User: The target is a helix-turn-helix domain-containing protein from Eubacteriales.

Target sequence: MQNKTEIMAQIVALLSQLIDNGAEPPKAMPPEHSAEPVEMLTIKECSEAVSGLSEHTVRQLVAQKKIPYIRTGQGKRGKILISKSALLDYMKGAA

Starting nanobody, numbered sequentially: EVQLVESGGGVVQPGGSLRLSCVASRIDYIMERVAWYRQTPGNQRDWLATILLDGGALYADSVKGRFTVSRDNAKNTVYLQMNSLRPEDTALYYCRDLDDNYWGQGTLVTVSS

This is the structural model for those sequences.
């Protein structure tokens, strides 16, 4: 979250890489990729996707805002959903 | 300033095993997210595996089932157990602290008959 400028630079760099490769259109999302279902995981599903990862740890990552998430429903009672790609990026240090 | 230190590299025959270790240069620095990479000459570093403080681990498909990442938090040490080694696993192996972006200098693994 401290890296807003770097996050924006990463977004620009990713788009520039697509343009530099010359074969991929410079879109916010490629149409084929925006048609892909976004796989959203519950906290429990995150712990199942990564061997040995506890639900407690996933909740801590959300509370500390170390991974992006959305909250469904109303208020603090809503279910927390994390995209699978966000979880994988966290595991690989892409953030 | 922290540096990571890899150890355990060496020469091994195909089918053999090695265990690499990764420690921080300062004993008071706790490594939380640690990833292993390897690099062959002329190529970028390839991500292999990551382990979290609680033991959660993720592997690249290329090494899943052969390599196991683990940690001993009492010793603040992360390990990479490499089994069923092949000549294509010959590389310089690095550990990296993903939270503060510290790297080691690497440990060489050579798999040759």
């Amino acid at each position: 979250m401290q890296n807003k400028t770097e996050i924006m630079a990463q977004i620009v760099a990713l788009l520039s890489q697509l343009i530099d490769n010359g074969a991929e259109p410079p879109k916010a999302m490629p149409p084929e990729h925006s048609a892909e279902p976004v796989e959203m995981l519950t906290i429990k599903e995150c712990s199942e996707a990564v061997s040995g990862l506890s639900e407690h740890t996933v909740r801590q990552l959300v509370a500390q805002k170390k991974i992006p998430y959305i909250r469904t429903g109303q208020g603090k009672r809503g279910k927390i959903l994390i995209s699978k790609s966000a979880l994988l990026d966290y595991m690989k240090g892409a953030a | 300033e922290v540096q990571l230190v890899e150890s355990g590299g060496g020469v091994v025959q195909p089918g053999g095993s090695l265990r690499l270790s990764c420690v921080a240069s300062r004993i008071d620095y706790i490594m939380e997210r640690v990833a292993w990479y390897r690099q062959t000459p002329g190529n970028q570093r390839d991500w292999l595996a990551t382990i979290l403080l609680d033991g959660g681990a993720l592997y690249a498909d290329s090494v899943k089932g052969r390599f196991t990442v683990s940690r001993d938090n009492a010793k603040n040490t992360v390990y990479l157990q490499m089994n069923s080694l092949r000549p294509e696993d010959t590389a310089l192996y690095y550990c990296r602290d993903l939270d503060d972006n510290y790297w080691g200098q690497g440990t060489l693994v050579t798999v040759s008959s």

Model: All structures and changes in binding discussed here are computed, not measured.

User: In the first trial, is T50Y/G56S likely to gain or lose affinity?

Model: Likely to lose a great deal. In CDR2, the binder's Thr50 packs against target Met91 and hydrogen-bonds to its backbone, while binder Gly56 grazes target Val50 through Leu53 and Met91. The variant has no reliable docked structure. Both side chains grow, so crowding is plausible, but this trial cannot separate their effects.

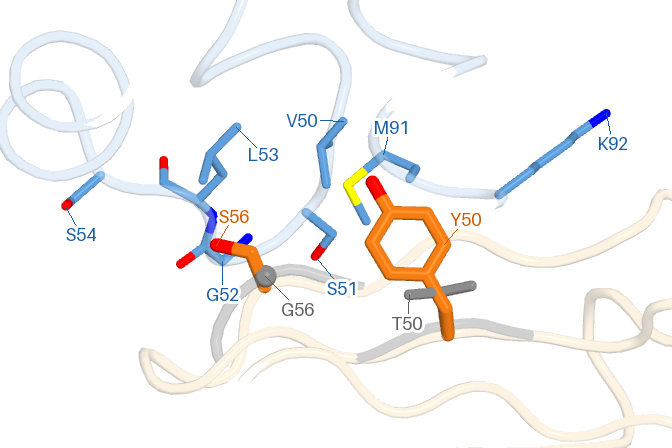
T50Y/G56S overlaid on the parent's pose near target Val50 to Ser54, Met91 and Lys92, with old side chains gray, new ones orange and target residues blue. These views use one predicted model apiece and draw its polar contacts as dashes; some don't hold up in repeat predictions, and the text doesn't count them.

User: Which binds more strongly, L98N or the parent?

Model: The parent, by prediction. Leu98 in CDR3 rests against target Lys92 and Gly93. Asparagine keeps the Gly93 contact and hydrogen-bonds to the Lys92 backbone, as the binder's framework Tyr37 now does too. These bonds apparently fail to make up for losing a hydrophobic side chain.

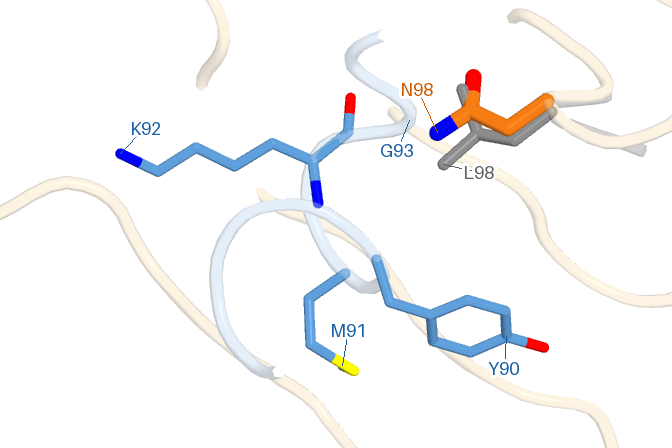
L98N beside target Tyr90 to Gly93.

User: Which way does A57N shift affinity?

Model: Upward; affinity likely rises. Ala57 in CDR2 makes a backbone-to-backbone hydrogen bond with Ser51 in a target loop. Asparagine keeps it, packs against Ser51 and adds a second bond to that residue's backbone. A short amide seems well suited to this polar loop edge. The A57N variant becomes the parent.

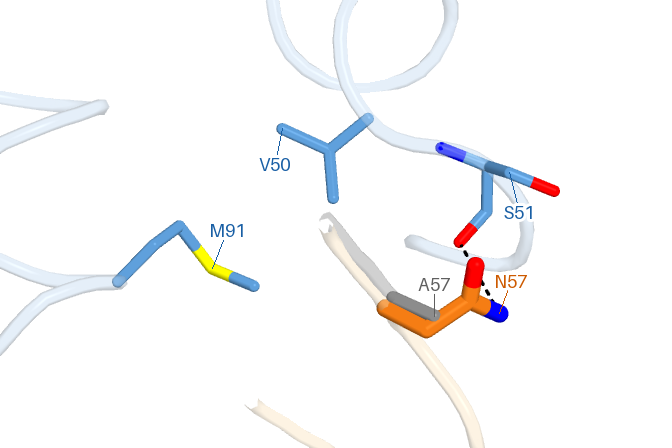
A57N with target Val50, Ser51 and Met91.

User: Is N57V expected to keep, gain or lose binding?

Model: Likely to lose binding. Valine preserves the backbone pairing and the packing with target Ser51, but its hydrocarbon side chain cannot supply asparagine's extra hydrogen bond. That suggests packing alone is not enough here.

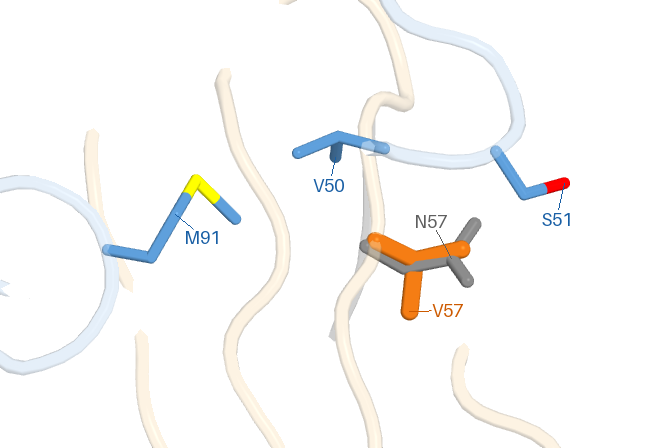
N57V with target Val50, Ser51 and Met91.

User: Does E32R/R96N impair binding?

Model: Yes, it is predicted to. Glu32 in CDR1 only brushes target Lys66, and Arg96 in CDR3 only brushes target Lys92 and Gly93. Neither replacement holds a steady contact. Putting a positive charge near Lys66 could be unfavorable, but such faint contacts explain little, and either mutation could be responsible.

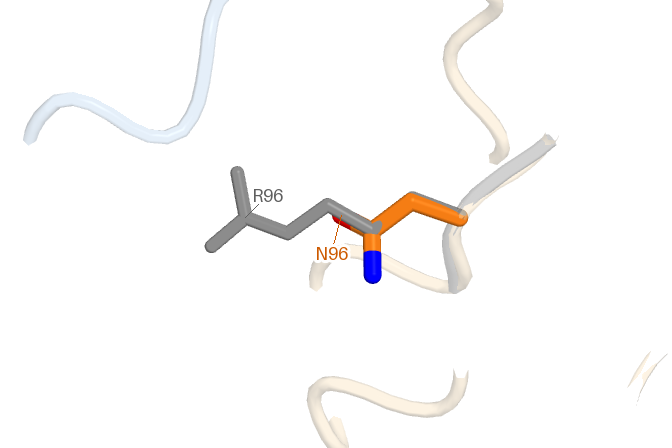
R96N, with the parent overlaid on the variant's pose and no target residue close enough to draw.

User: Is T50D likely to gain or lose affinity?

Model: Likely to lose it, by a wide margin. Threonine offers target Met91 both a hydrogen bond and packing, whereas the aspartate variant cannot be placed confidently. Aspartate is similar in size, so the likelier problem is burying a charge beside a greasy methionine.

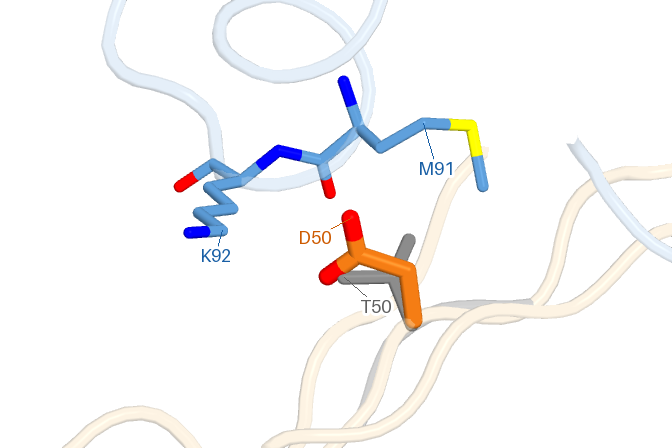
T50D overlaid on the parent's pose near target Met91 and Lys92.

User: How does G56Y rank against the parent?

Model: The parent appears far stronger. Binder Gly56 lies against the target's Val50 to Leu53 loop and Met91, touching them only lightly. With tyrosine, no dependable binding mode emerges. Those light contacts may reflect a close approach that leaves no room for a ring.

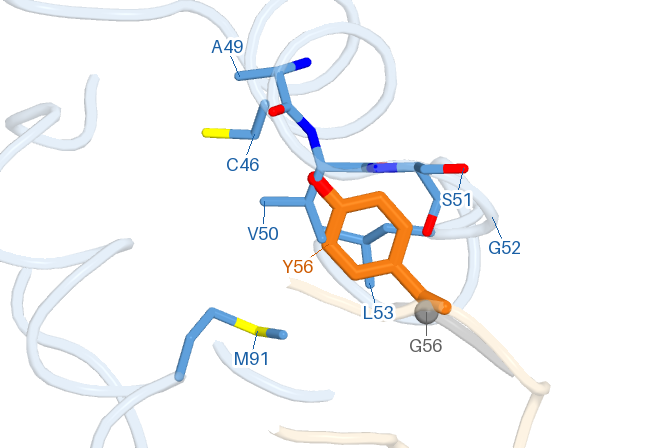
G56Y overlaid on the parent's pose near target Cys46, Ala49 to Leu53 and Met91.

User: In which direction does G55S/N57R move affinity?

Model: Downward; affinity likely drops. Serine at binder position 55 skims target Ser51 and Gly52 just as glycine does. Arg57 retains the backbone pairing with Ser51 but loses the extra hydrogen bond and the packing. The contacts point toward the arginine, though the serine may contribute.

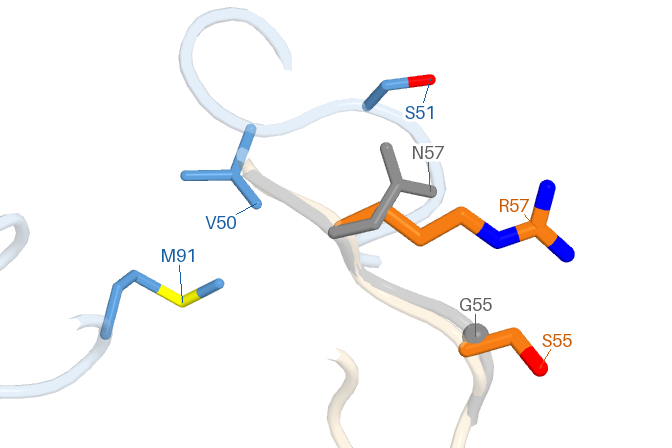
G55S/N57R near target Val50, Ser51 and Met91.

User: Should G56P keep, gain or lose binding?

Model: It is expected to lose much of it. Glycine's close approach to the target loop gives way to an uncertain pose. Proline adds bulk, restricts the backbone and removes its amide hydrogen, any of which could upset this CDR2 turn.

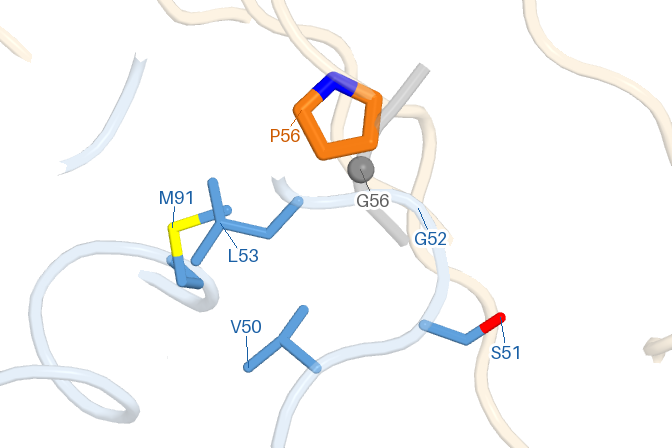
G56P with target Val50 to Leu53 and Met91.

User: Is binding impaired by N57L?

Model: Yes, the modelled binding is weaker. Leucine keeps only the backbone pairing with target Ser51, giving up the second hydrogen bond and the packing. It is close to asparagine in size and shape, which suggests that the amide chemistry is what matters.

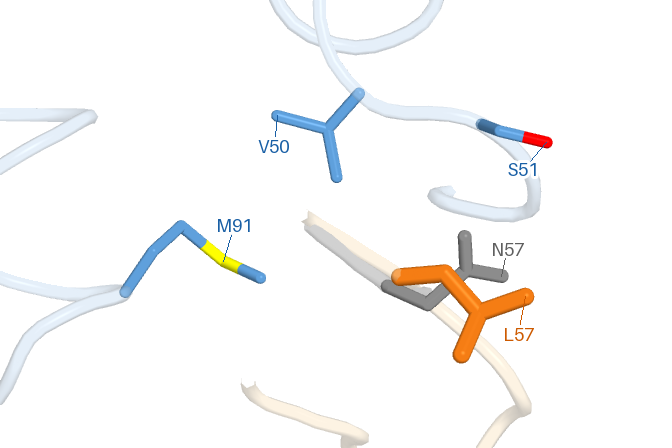
N57L with target Val50, Ser51 and Met91.

User: Would T50Y alone gain or lose affinity?

Model: It would likely lose heavily. No convincing complex is predicted once tyrosine replaces the threonine that grips target Met91. The ring is probably too large for the space. This mutation is therefore damaging without G56S, whose own effect remains unknown.

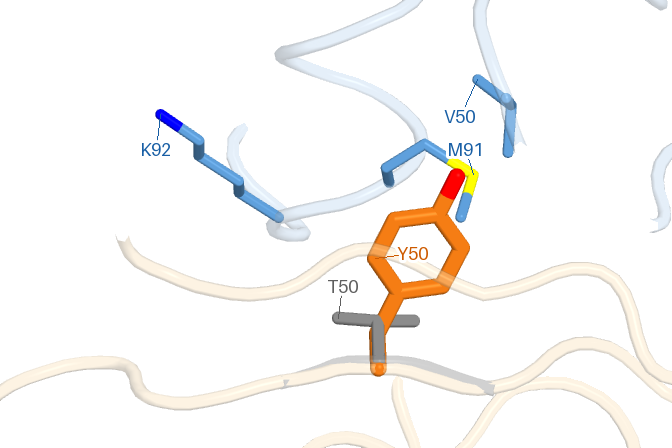
T50Y overlaid on the parent's pose near target Val50, Met91 and Lys92.

User: Which is stronger, D54G/G55V or the parent?

Model: The parent is predicted to be much stronger. In CDR2, Asp54 hydrogen-bonds to and packs against Thr57 in a target helix, while binder Gly55 skims target Ser51 and Gly52. The variant has no trustworthy pose. Glycine removes a polar anchor and valine may strain the turn, but their shares cannot be separated.

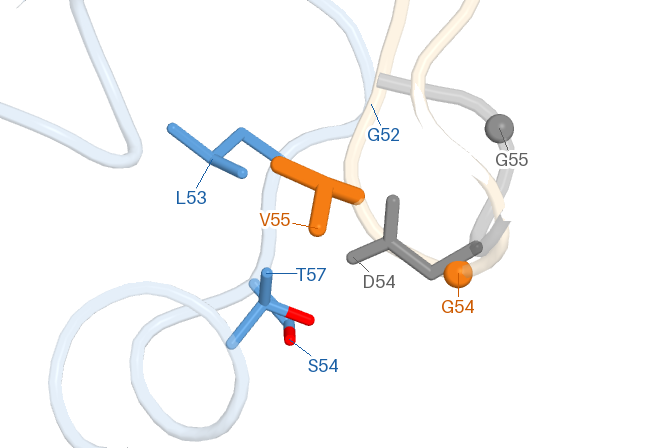
D54G/G55V overlaid on the parent's pose near target Gly52, Leu53, Ser54 and Thr57.

User: Which way does affinity go with T50R?

Model: Sharply downward, the predictions say. The parent's hydrogen bond and packing with target Met91 have no counterpart, since the variant does not dock reliably. Arginine is both long and charged. Together with aspartate and tyrosine, it suggests that this site needs something small and neutral.

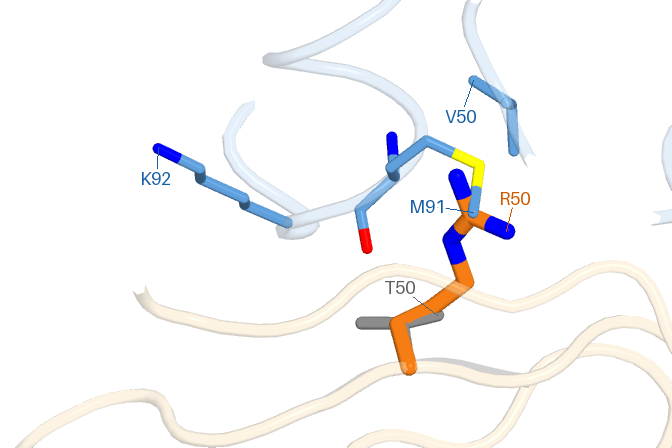
T50R overlaid on the parent's pose near target Val50, Met91 and Lys92.

User: Is G56V expected to keep, gain or lose binding?

Model: Likely to lose a large part of it. Even valine, much smaller than tyrosine, leaves the placement against the target's Val50 to Leu53 loop unresolved. The substitutions here are consistent with a need for glycine's tiny size, its backbone freedom, or both.

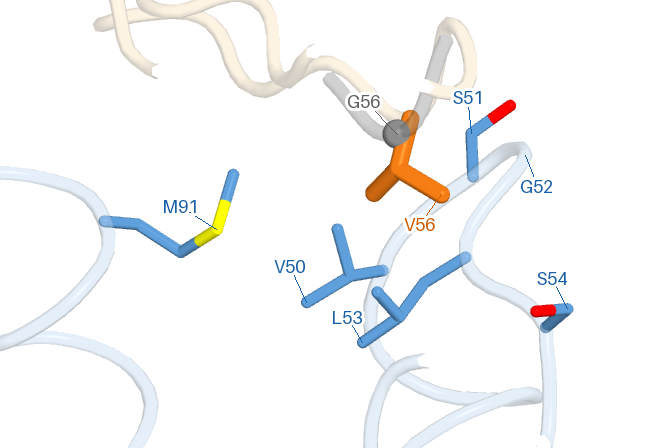
G56V overlaid on the parent's pose near target Val50 to Ser54 and Met91.

User: Does L52Y impair binding?

Model: Yes, severely, according to the prediction. Leu52 in CDR2 nestles against Tyr90 and Met91 on a target helix, and with tyrosine there is no well-defined complex. This hydrophobic patch may accept a flexible aliphatic chain more readily than a long, rigid ring with a polar tip.

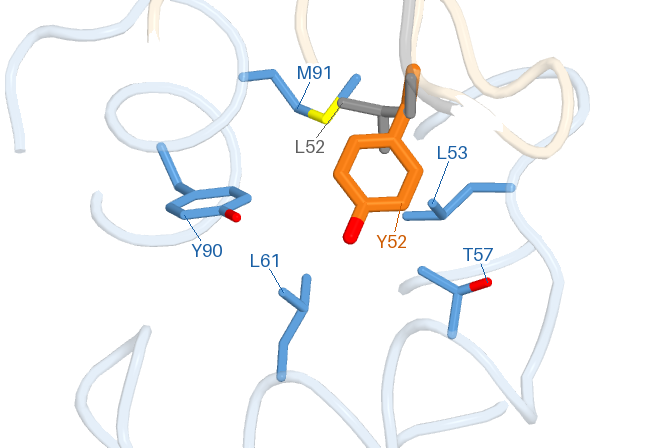
L52Y with target Leu53, Thr57, Leu61, Tyr90 and Met91.

User: Is R33P/L98I likely to gain or lose affinity?

Model: Likely to gain affinity. Arg33 in CDR1 packs on target Tyr90 and hydrogen-bonds to its backbone, and proline keeps only the packing. Ile98 rests on target Gly93, as leucine does in the parent.

The gains appear elsewhere: binder Leu58 meets target Lys92, binder Arg96 hydrogen-bonds to the Gly93 backbone, and binder Asp99 reaches target Lys66. Meanwhile, binder Leu52 loses its packing on Tyr90. The loops may settle into a better overall fit, but neither mutation can be credited alone. Both are carried forward.

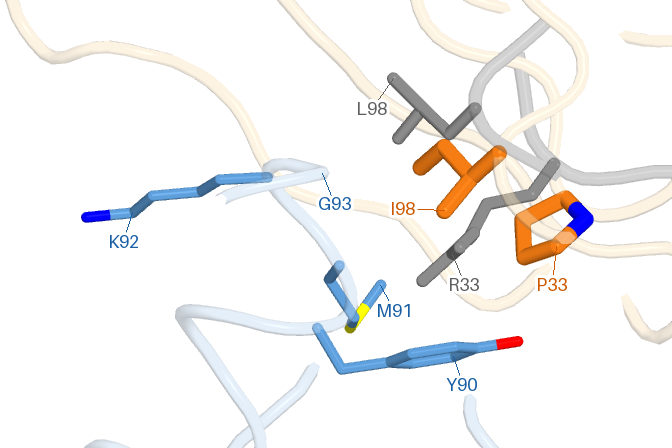
R33P/L98I beside target Tyr90 to Gly93.

User: Which design is best overall?

Model: The one carrying R33P/A57N/L98I. It is predicted to bind far better than the starting nanobody, with moderate confidence in its interface.

Final sequence: EVQLVESGGGVVQPGGSLRLSCVASRIDYIMEPVAWYRQTPGNQRDWLATILLDGGNLYADSVKGRFTVSRDNAKNTVYLQMNSLRPEDTALYYCRDIDDNYWGQGTLVTVSS

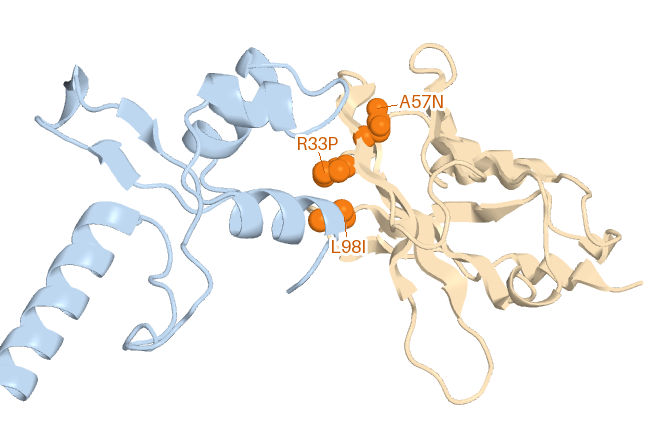
The final complex, with the target pale blue, the binder pale orange and side chains that differ from the start as orange spheres.

User: What does this target want from a binder?

Model: The predictions favor a binder that holds two regions, largely through their backbones. At the target's Ser51 to Thr57 stretch, CDR2 does the work. Binder Asn57 supplies a short amide for Ser51, binder Gly56 pairs with the Gly52 backbone, and binder Asp54 hydrogen-bonds to target Ser54 and Thr57.

At the target's Leu88 to Gly93 stretch, the predictions favor small, neutral Thr50 against Met91, surrounded by hydrophobic packing from the binder's Pro33, Trp47, Leu58 and Ile98. Binder Tyr37 and Arg96 add hydrogen bonds to the target backbone, while binder Asp99 forms a salt bridge with target Lys66 and a hydrogen bond with Tyr90.

In the binder, they argue most strongly against bulk or charge at 50, replacing Gly56, tyrosine at 52 and the D54G/G55V pair. Milder predicted losses come from trading Asn57 for a hydrophobic side chain, from asparagine at 98, and from the G55S/N57R and E32R/R96N pairs.